The nanobody (VHH) covered a patch of the bacterial UPF0235 protein DD435_01535 formed by the two ends of the target's chain: the N-terminal loop and strand, and the C-terminal helix and tail. All structures and binding effects described here were computed rather than measured.

Target sequence: MNLPATLFPTGIRLAVRLQPRASRNGIDGLIGEGKDCRLKLRLTAPPVDNAANQACREFLAKNFKIAKSQVEITGGEKSRDKVFFLQGQPELLLQRLEELLD

Starting binder sequence: QVKLEESGGGLVQAGGSLRLSCAASGSTFRPFSMGWFRQAPGKEREFVADIRTRSGKTYYADSVKGRFTIYRDNYKNTVYLQMNSLKPEDTAVYYCNALYLRILQKYWGQGTQVTVSS

Predicted starting complex, target first:
Amino acid sequence: MNLPATLFPTGIRLAVRLQPRASRNGIDGLIGEGKDCRLKLRLTAPPVDNAANQACREFLAKNFKIAKSQVEITGGEKSRDKVFFLQGQPELLLQRLEELLD
Amino acid sequence: QVKLEESGGGLVQAGGSLRLSCAASGSTFRPFSMGWFRQAPGKEREFVADIRTRSGKTYYADSVKGRFTIYRDNYKNTVYLQMNSLKPEDTAVYYCNALYLRILQKYWGQGTQVTVSS
């Protein structure tokens, strides 16, 4: 599947690839093929597990316009390939994802 | 239900040109991207070209760069593939593809045959 997200009644599950120690925070679009498709994030945070995970949560919350408490890491806590669950109305979250990737 | 309707395929001599069309209908959402894949007999389906429908950003397989151009009609959810300097190895069934991020779905057309004679 060439999509970085999976739909759930209460939100979306979002697969990401983190590039730490970037000069600026940003979204580099989609990378990977098939089931390995991910949203690529560049973050200034160092590649230390807890710092990187918190930086991802903050960045996703800001860009999807939801609270940090609505963003939970559900996989890849010690990997650059991470999975997050974003709580919210799935339609609005997907609309926001489309806007971010445009 | 989303439908993709391809047209424009046919038989052409090497060095010639064809223009493929693909019209998307059946959704209230605009597709995020539309593009083309192709499959020759006995080979796997391969990527040809893709366009982001809002930004207009384009992507091409190396084998078609400089010969093929993808573009879209902003008003009709239709994309075109202009194929110039056609070669016998371009012979394949060409499939239109659309990605709708708003519903997390990909759609494929039924395909249109392109045959390039030597």

Residues were numbered sequentially along each chain, not by an antibody scheme. Mutations always refer to the binder, and target residues are labelled as such. Each variant was built on and compared with the working design, the best obtained up to that point.

## Variant 1: positions 29 and 102

This variant combined p.Phe29His in CDR1 with p.Arg102Thr in CDR3. Phe29 had no steady contact, whereas Arg102 lay against target Gln95 and Glu98, forming a salt bridge with the latter.

Relative to the working design, the pair weakened the predicted association. The complex could not be modelled reliably. Loss of the salt bridge was a plausible cause, although the two mutations were not separated.

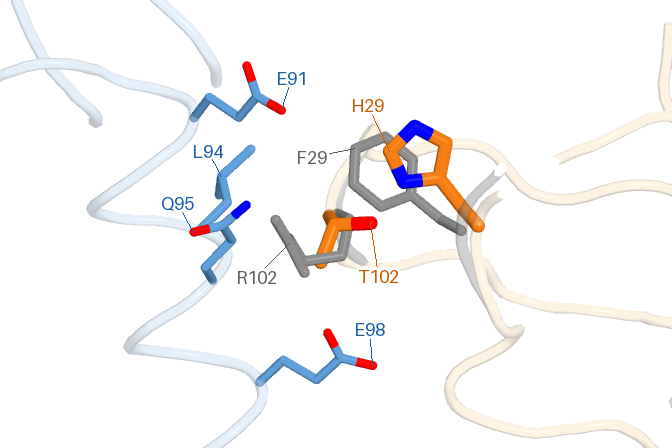
p.Arg102Thr and p.Phe29His with target Glu91, Leu94, Gln95 and Glu98; old side chains are gray, new ones orange and target residues blue. Throughout, dashed lines are the polar contacts of just the one model drawn; the text follows the consensus of the predictions, so the two can differ.

## Variant 2: positions 30 and 102

Here p.Arg30Asn in CDR1 accompanied p.Arg102Tyr. Arg30 only grazed target Glu98, the salt-bridge partner of Arg102.

The mutations appeared to impair modelled binding. No dependable placement emerged. Removing two positive charges near an acidic residue may have been costly, and tyrosine could offer bulk but no ion pair.

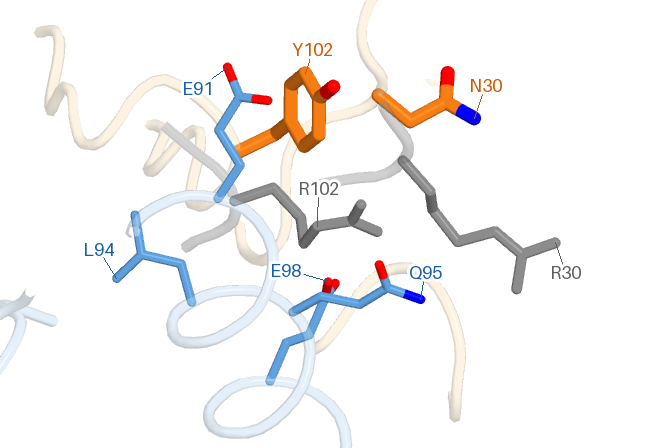
p.Arg102Tyr and p.Arg30Asn with target Glu91, Leu94, Gln95 and Glu98.

## Variant 3: position 104

The single mutation p.Leu104Phe altered a CDR3 residue nestled among target Leu3, Ala5, Thr6, Leu7 and Leu94, where the two ends of the target met.

Placed in the working design, it shifted predicted binding unfavorably. The binder's position became uncertain. Since phenylalanine is also hydrophobic, the likely problem was shape: a rigid ring may not have fitted the space that leucine occupied.

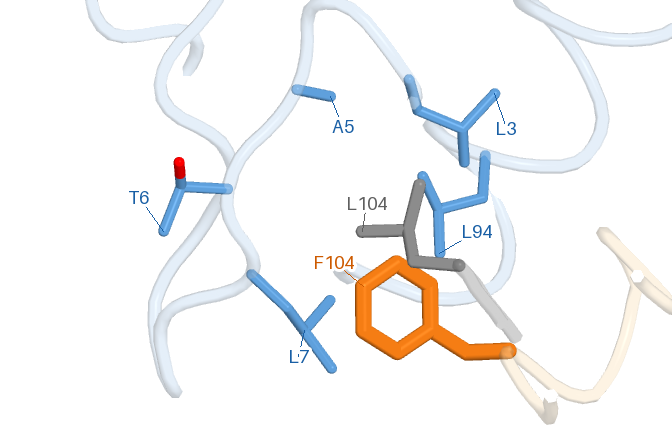
p.Leu104Phe with target Leu3, Ala5, Thr6, Leu7 and Leu94.

## Variant 4: positions 29, 99 and 106

This variant carried p.Phe29Val, p.Leu99Phe and p.Lys106Phe. Phe29 lacked a stable partner, while in CDR3 Leu99 rested on target Leu3 and Lys106 on target Asn2.

Following these mutations, the complex showed impaired predicted binding. Its geometry was unresolved. Two new aromatic rings might have crowded the target's N-terminus, but no single mutation could be blamed.

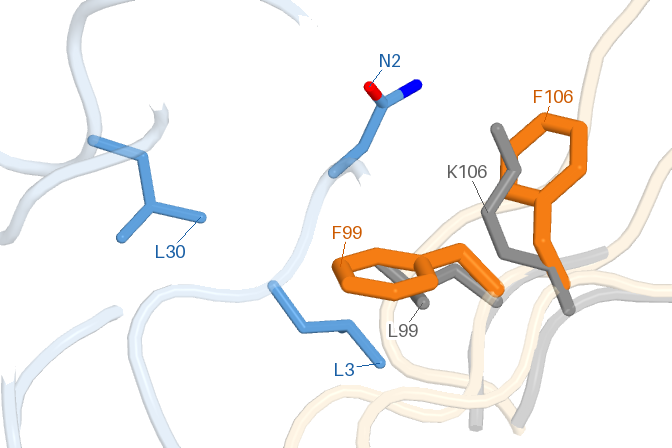
p.Lys106Phe and p.Leu99Phe, with the variant laid onto the earlier design's pose, beside target Asn2, Leu3 and Leu30.

## Variant 5: positions 55 and 102

The mutations were p.Ser55Tyr in CDR2 and p.Arg102Leu. Ser55 made a backbone hydrogen bond with the target's terminal Asp102, and Arg102 engaged target Gln95 and Glu98.

With them, the binder was predicted to grip the target less well. No trustworthy complex was obtained. Leucine could mimic arginine's aliphatic stem but not its charge, again pointing to the salt bridge, though the bulky Tyr55 may have contributed.

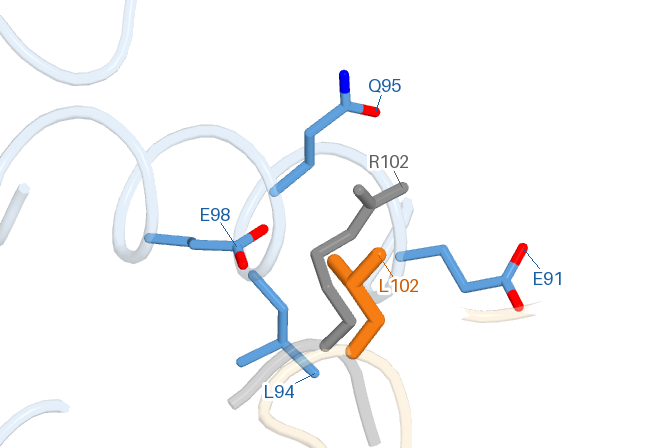
p.Arg102Leu with target Glu91, Leu94, Gln95 and Glu98.

## Variant 6: position 55

On its own, p.Ser55Arg replaced the serine whose backbone hydrogen bond reached target Asp102.

Relative to the working design, it left the predicted association essentially unaltered. Arg55 leaned on target Asp102 without that hydrogen bond or a salt bridge, and binder Leu99 gained contact with target Met1. These changes may have offset one another. The mutation was not retained.

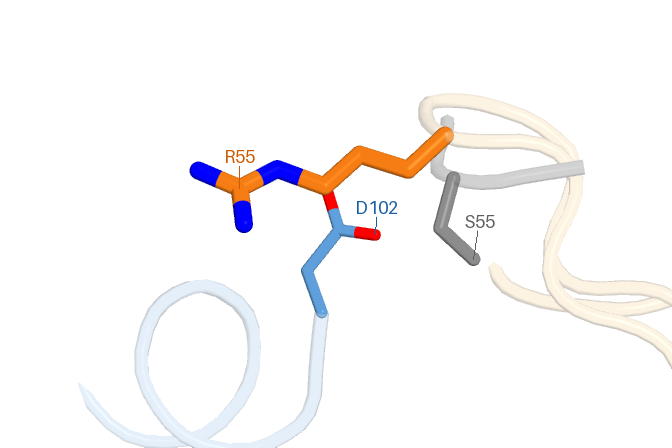
p.Ser55Arg with target Asp102.

## Variant 7: positions 30, 54 and 101

This variant joined p.Arg30Pro, p.Arg54His in CDR2 and p.Leu101Phe in CDR3. Arg30 brushed target Glu98, Arg54 formed a salt bridge with it and touched target Asp102, and binder Leu101 also lay against target Glu98.

The combination appeared to impair computed binding. The arrangement of the chains was doubtful. Lost positive charge, a proline-constrained loop and a larger ring against the target helix were all possible causes.

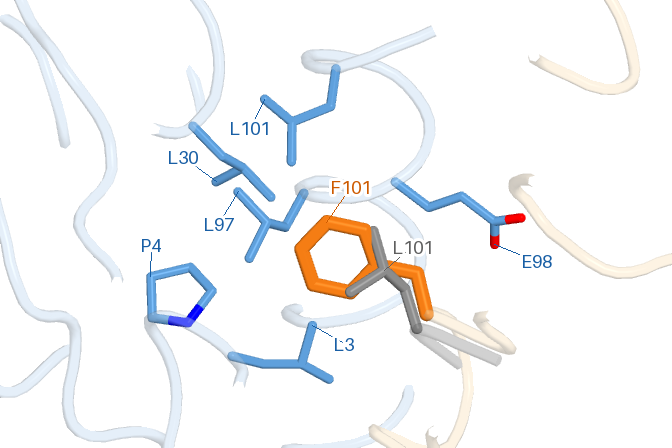
p.Leu101Phe with target Leu3, Pro4, Leu30, Leu97, Glu98 and Leu101.

## Variant 8: position 101

The mutation p.Leu101Ile exchanged the leucine resting on target Glu98 for its isomer.

Introduced into the working design, it shifted predicted binding favorably. Ile101 kept the contact with target Glu98 and also reached target Leu97 and Leu101. With size and hydrophobicity unchanged, branching nearer the backbone probably presented the side chain better to the helix's nonpolar face. This variant became the working design.

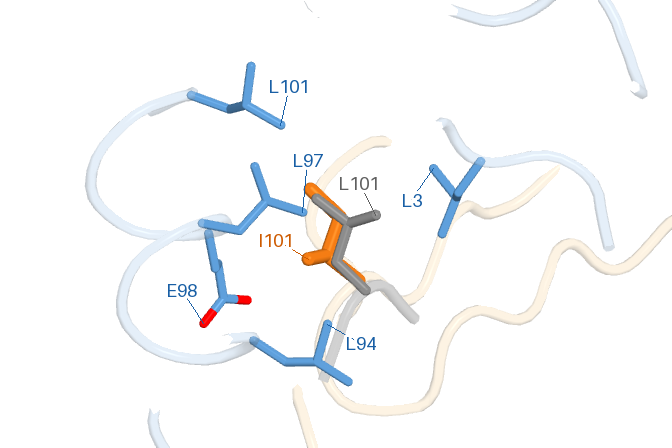
p.Leu101Ile with target Leu3, Leu94, Leu97, Glu98 and Leu101.

## Variant 9: positions 54 and 105

Here p.Arg54Lys was paired with p.Gln105Ala in CDR3. In the current model, Arg54 touched target Asp102 but no longer bridged to target Glu98, and Gln105 skimmed target Leu3.

Following the two mutations, the complex showed improved predicted binding. Lys54 had only marginal contact with target Asp102, as did Ala105 with target Leu3, so the contacts did not explain the gain. Both mutations were carried forward.

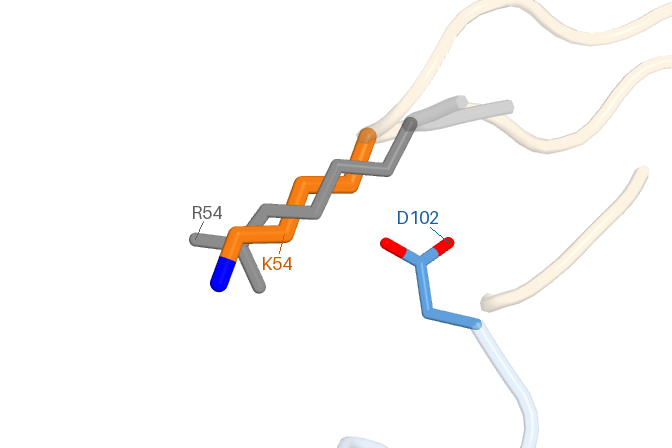
p.Arg54Lys with target Asp102.

## Variant 10: positions 55, 100 and 102

The mutations were p.Ser55Gly, p.Tyr100Val in CDR3 and p.Arg102Val. Ser55 now only grazed target Asp102 and Tyr100 brushed target Leu3, while Arg102 still touched target Gln95 and ion-paired with target Glu98.

With this set, the binder was predicted to grip the target far less well. It could not be placed with confidence. Arg102 had made the most substantial contacts of the three, so its loss was the leading suspect.

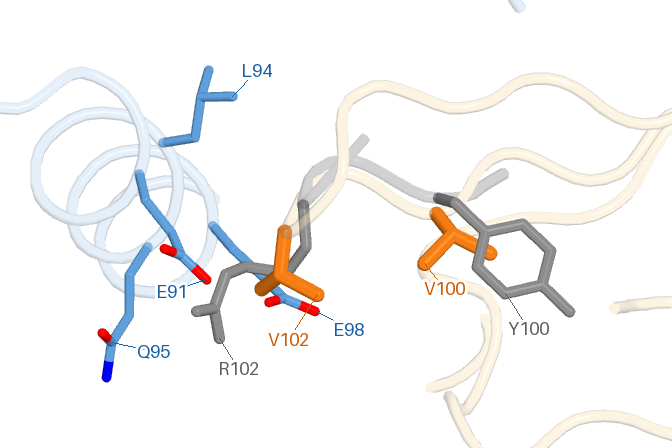
p.Arg102Val and p.Tyr100Val with target Glu91, Leu94, Gln95 and Glu98.

## Variant 11: positions 100 and 103

This variant combined p.Tyr100Ser and p.Ile103Leu in CDR3. Tyr100 lightly touched target Leu3, and Ile103 had no consistent partner.

Relative to the working design, the pair weakened the predicted association. Ser100 kept the faint contact and Leu103 gained none. The contacts offered no explanation, though an indirect effect on loop shape was conceivable.

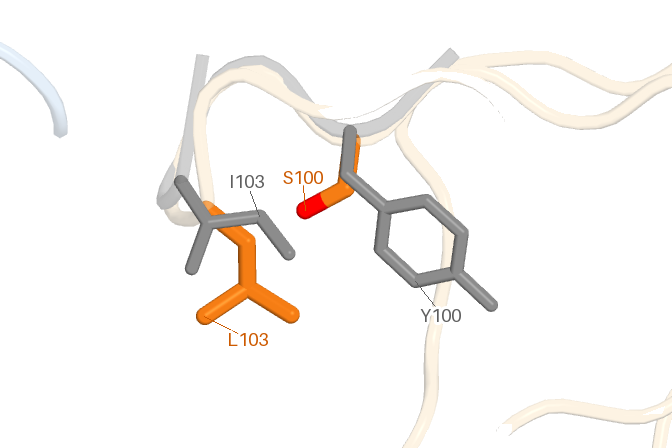
p.Tyr100Ser and p.Ile103Leu, with no target residue close enough to be drawn.

## Variant 12: positions 99, 104 and 106

Here p.Leu99Thr, p.Leu104Thr and p.Lys106Arg were introduced together. Leu99 lay on target Leu3, Leu104 sat among target Leu3, Ala5, Thr6, Leu7 and Leu94, and Lys106 now just skimmed target Asn2.

The mutations appeared to impair modelled binding. Thr99 still met target Leu3, Thr104 kept its neighbours except target Thr6, and Arg106 made only glancing contacts with target Asn2, Leu3, Leu30, Gly32 and Cys37. The smaller, more polar Thr104 may have filled its hydrophobic site less well.

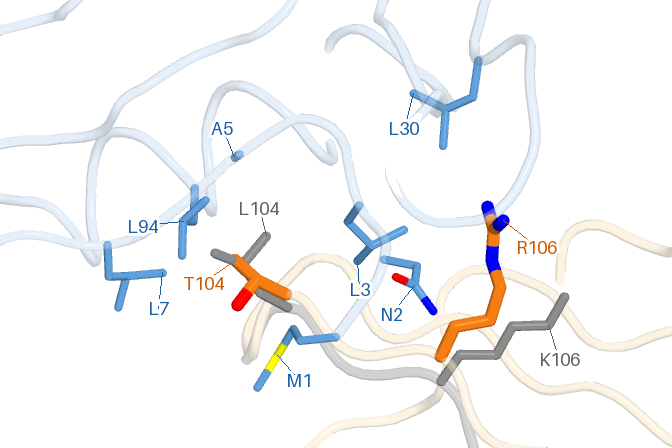
p.Leu104Thr and p.Lys106Arg with target Met1, Asn2, Leu3, Ala5, Leu7, Leu30 and Leu94.

## Variant 13: positions 101, 102 and 104

This variant carried p.Ile101Phe, p.Arg102Asn and p.Leu104Tyr. Ile101 contacted target Leu97, Glu98 and Leu101, Arg102 held target Gln95 and Glu98, and Leu104 lay between the target's N-terminal segment and its Leu94.

Placed in the working design, the mutations shifted predicted binding sharply for the worse. No reliable complex resulted. They removed the salt bridge and put rings at two aliphatic contacts, any of which could have disrupted the fit.

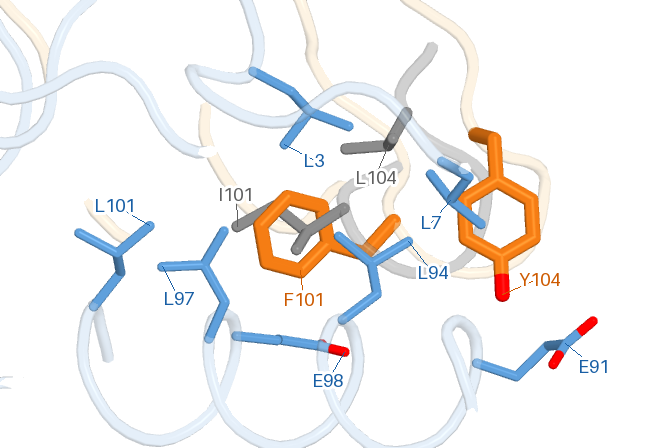
p.Ile101Phe and p.Leu104Tyr with target Leu3, Leu7, Glu91, Leu94, Leu97, Glu98 and Leu101.

## Variant 14: positions 32, 100 and 104

The mutations were p.Phe32Tyr in CDR1, p.Tyr100Arg and p.Leu104Ile. Phe32 rested on target Leu101 and Asp102, Tyr100 grazed target Leu3, and Leu104 occupied its site between target Leu3, Leu7 and Leu94.

Following these changes, the complex showed greatly impaired predicted binding. The binding mode was indeterminate. The site at 104 may have required leucine's particular shape, but the added hydroxyl at 32 or charge at 100 could also have been responsible.

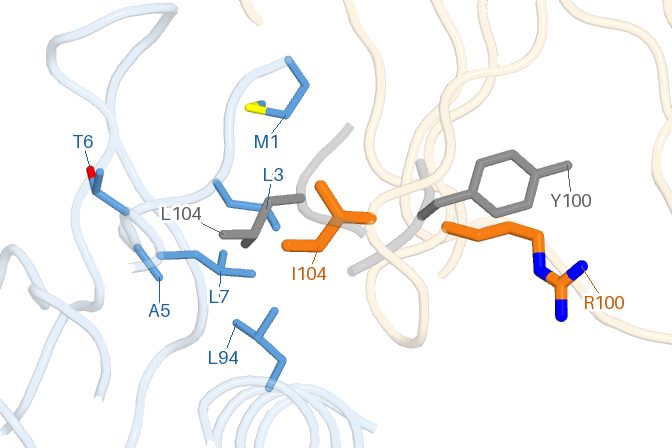
p.Leu104Ile and p.Tyr100Arg with target Met1, Leu3, Ala5, Thr6, Leu7 and Leu94.

## Variant 15: positions 99, 100 and 106

This variant joined p.Leu99Ala, p.Tyr100Ser and p.Lys106Gln. Leu99 lay against target Leu3, while Tyr100 and Lys106 only brushed target Leu3 and Asn2, respectively.

With these mutations, the binder was predicted to grip the target far better. Ala99 contacted target Met1, Ser100 had no steady partner, and Gln106 hydrogen-bonded to the backbone of target Met1 while resting on target Leu3. Binder Phe32 and Ser33 also gained contact with target Met1, and Phe32 with target Glu98.

Alanine probably made room for the methionine while the glutamine amide secured its backbone, although neither was tested alone. The presence of p.Tyr100Ser in the unfavorable variant 11 suggested that it was not sufficient for the gain. All three mutations entered the working design.

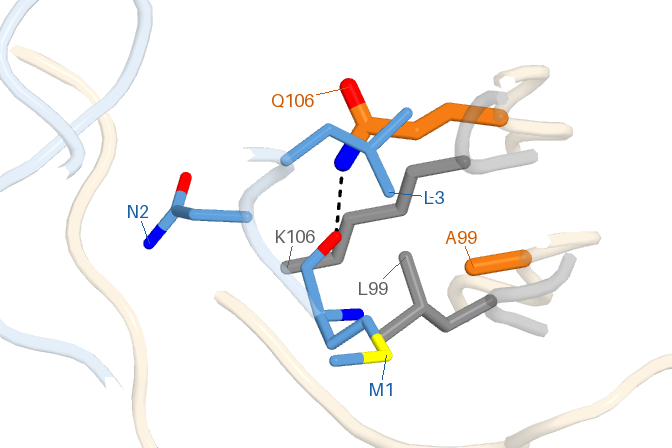
p.Lys106Gln and p.Leu99Ala with target Met1, Asn2 and Leu3.

## Variant 16: positions 57 and 99

Here p.Lys57Arg in CDR2 accompanied p.Ala99Glu. Lys57 hydrogen-bonded to the backbone of target Asp102, and Ala99 touched target Met1.

Relative to the working design, the pair greatly weakened the predicted association. The model no longer defined a clear complex. A larger, charged residue at 99 probably intruded on the methionine's space, though disturbance of the Lys57 hydrogen bond could not be excluded.

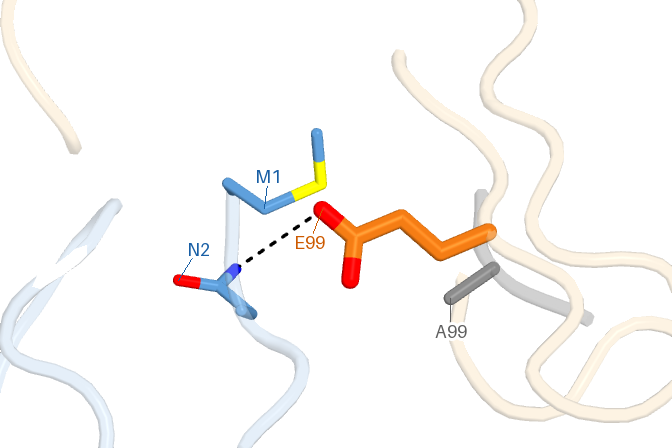
p.Ala99Glu with target Met1 and Asn2.

## Final design and target preferences

Variant 15 was the best design overall, with a confidently modelled interface and far better predicted binding than the starting binder. It carried p.Arg54Lys, p.Leu99Ala, p.Tyr100Ser, p.Leu101Ile, p.Gln105Ala and p.Lys106Gln.

Final binder sequence: QVKLEESGGGLVQAGGSLRLSCAASGSTFRPFSMGWFRQAPGKEREFVADIRTKSGKTYYADSVKGRFTIYRDNYKNTVYLQMNSLKPEDTAVYYCNAASIRILAQYWGQGTQVTVSS

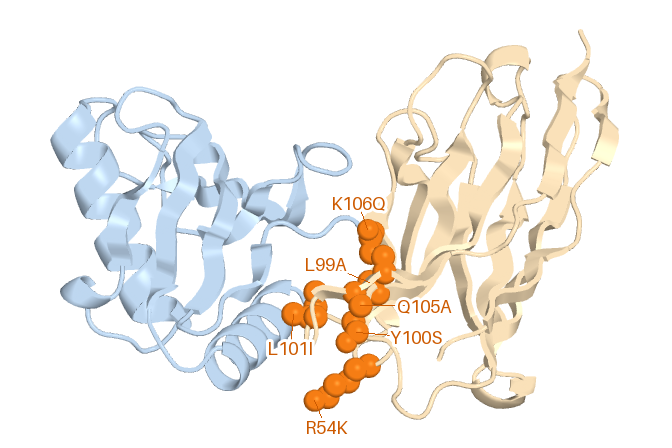
The whole final complex, with the target pale blue, the binder pale orange and side chains that differ from the start as orange spheres.

The predictions favored a binder that held both ends of the target. At the N-terminus, they favored a small residue at binder position 99 and a neutral hydrogen-bonding amide at 106. Target Met1 was surrounded by binder Phe32, Ser33, Phe37, Arg52, Ala99 and Ile101, with its backbone bonded to Asn97 and Gln106. Nearby, framework Phe47 made a backbone hydrogen bond with target Glu33.

Along the helix, the predictions favored isoleucine at binder position 101, arginine at 102 to pair with target Glu98, and leucine at 104 to span the N-terminal strand and target Leu94. At the C-terminus, binder Phe32 covered target Leu101 and Asp102, while polar Arg52, Ser55 and Lys57 supplied hydrogen bonds.

The predictions disfavored aromatic rings at binder positions 99, 101 and 104, an acidic residue at 99, and uncharged replacements for Arg102. Of these, only phenylalanine at 104 was tested in isolation; the rest were inferred from combined mutations.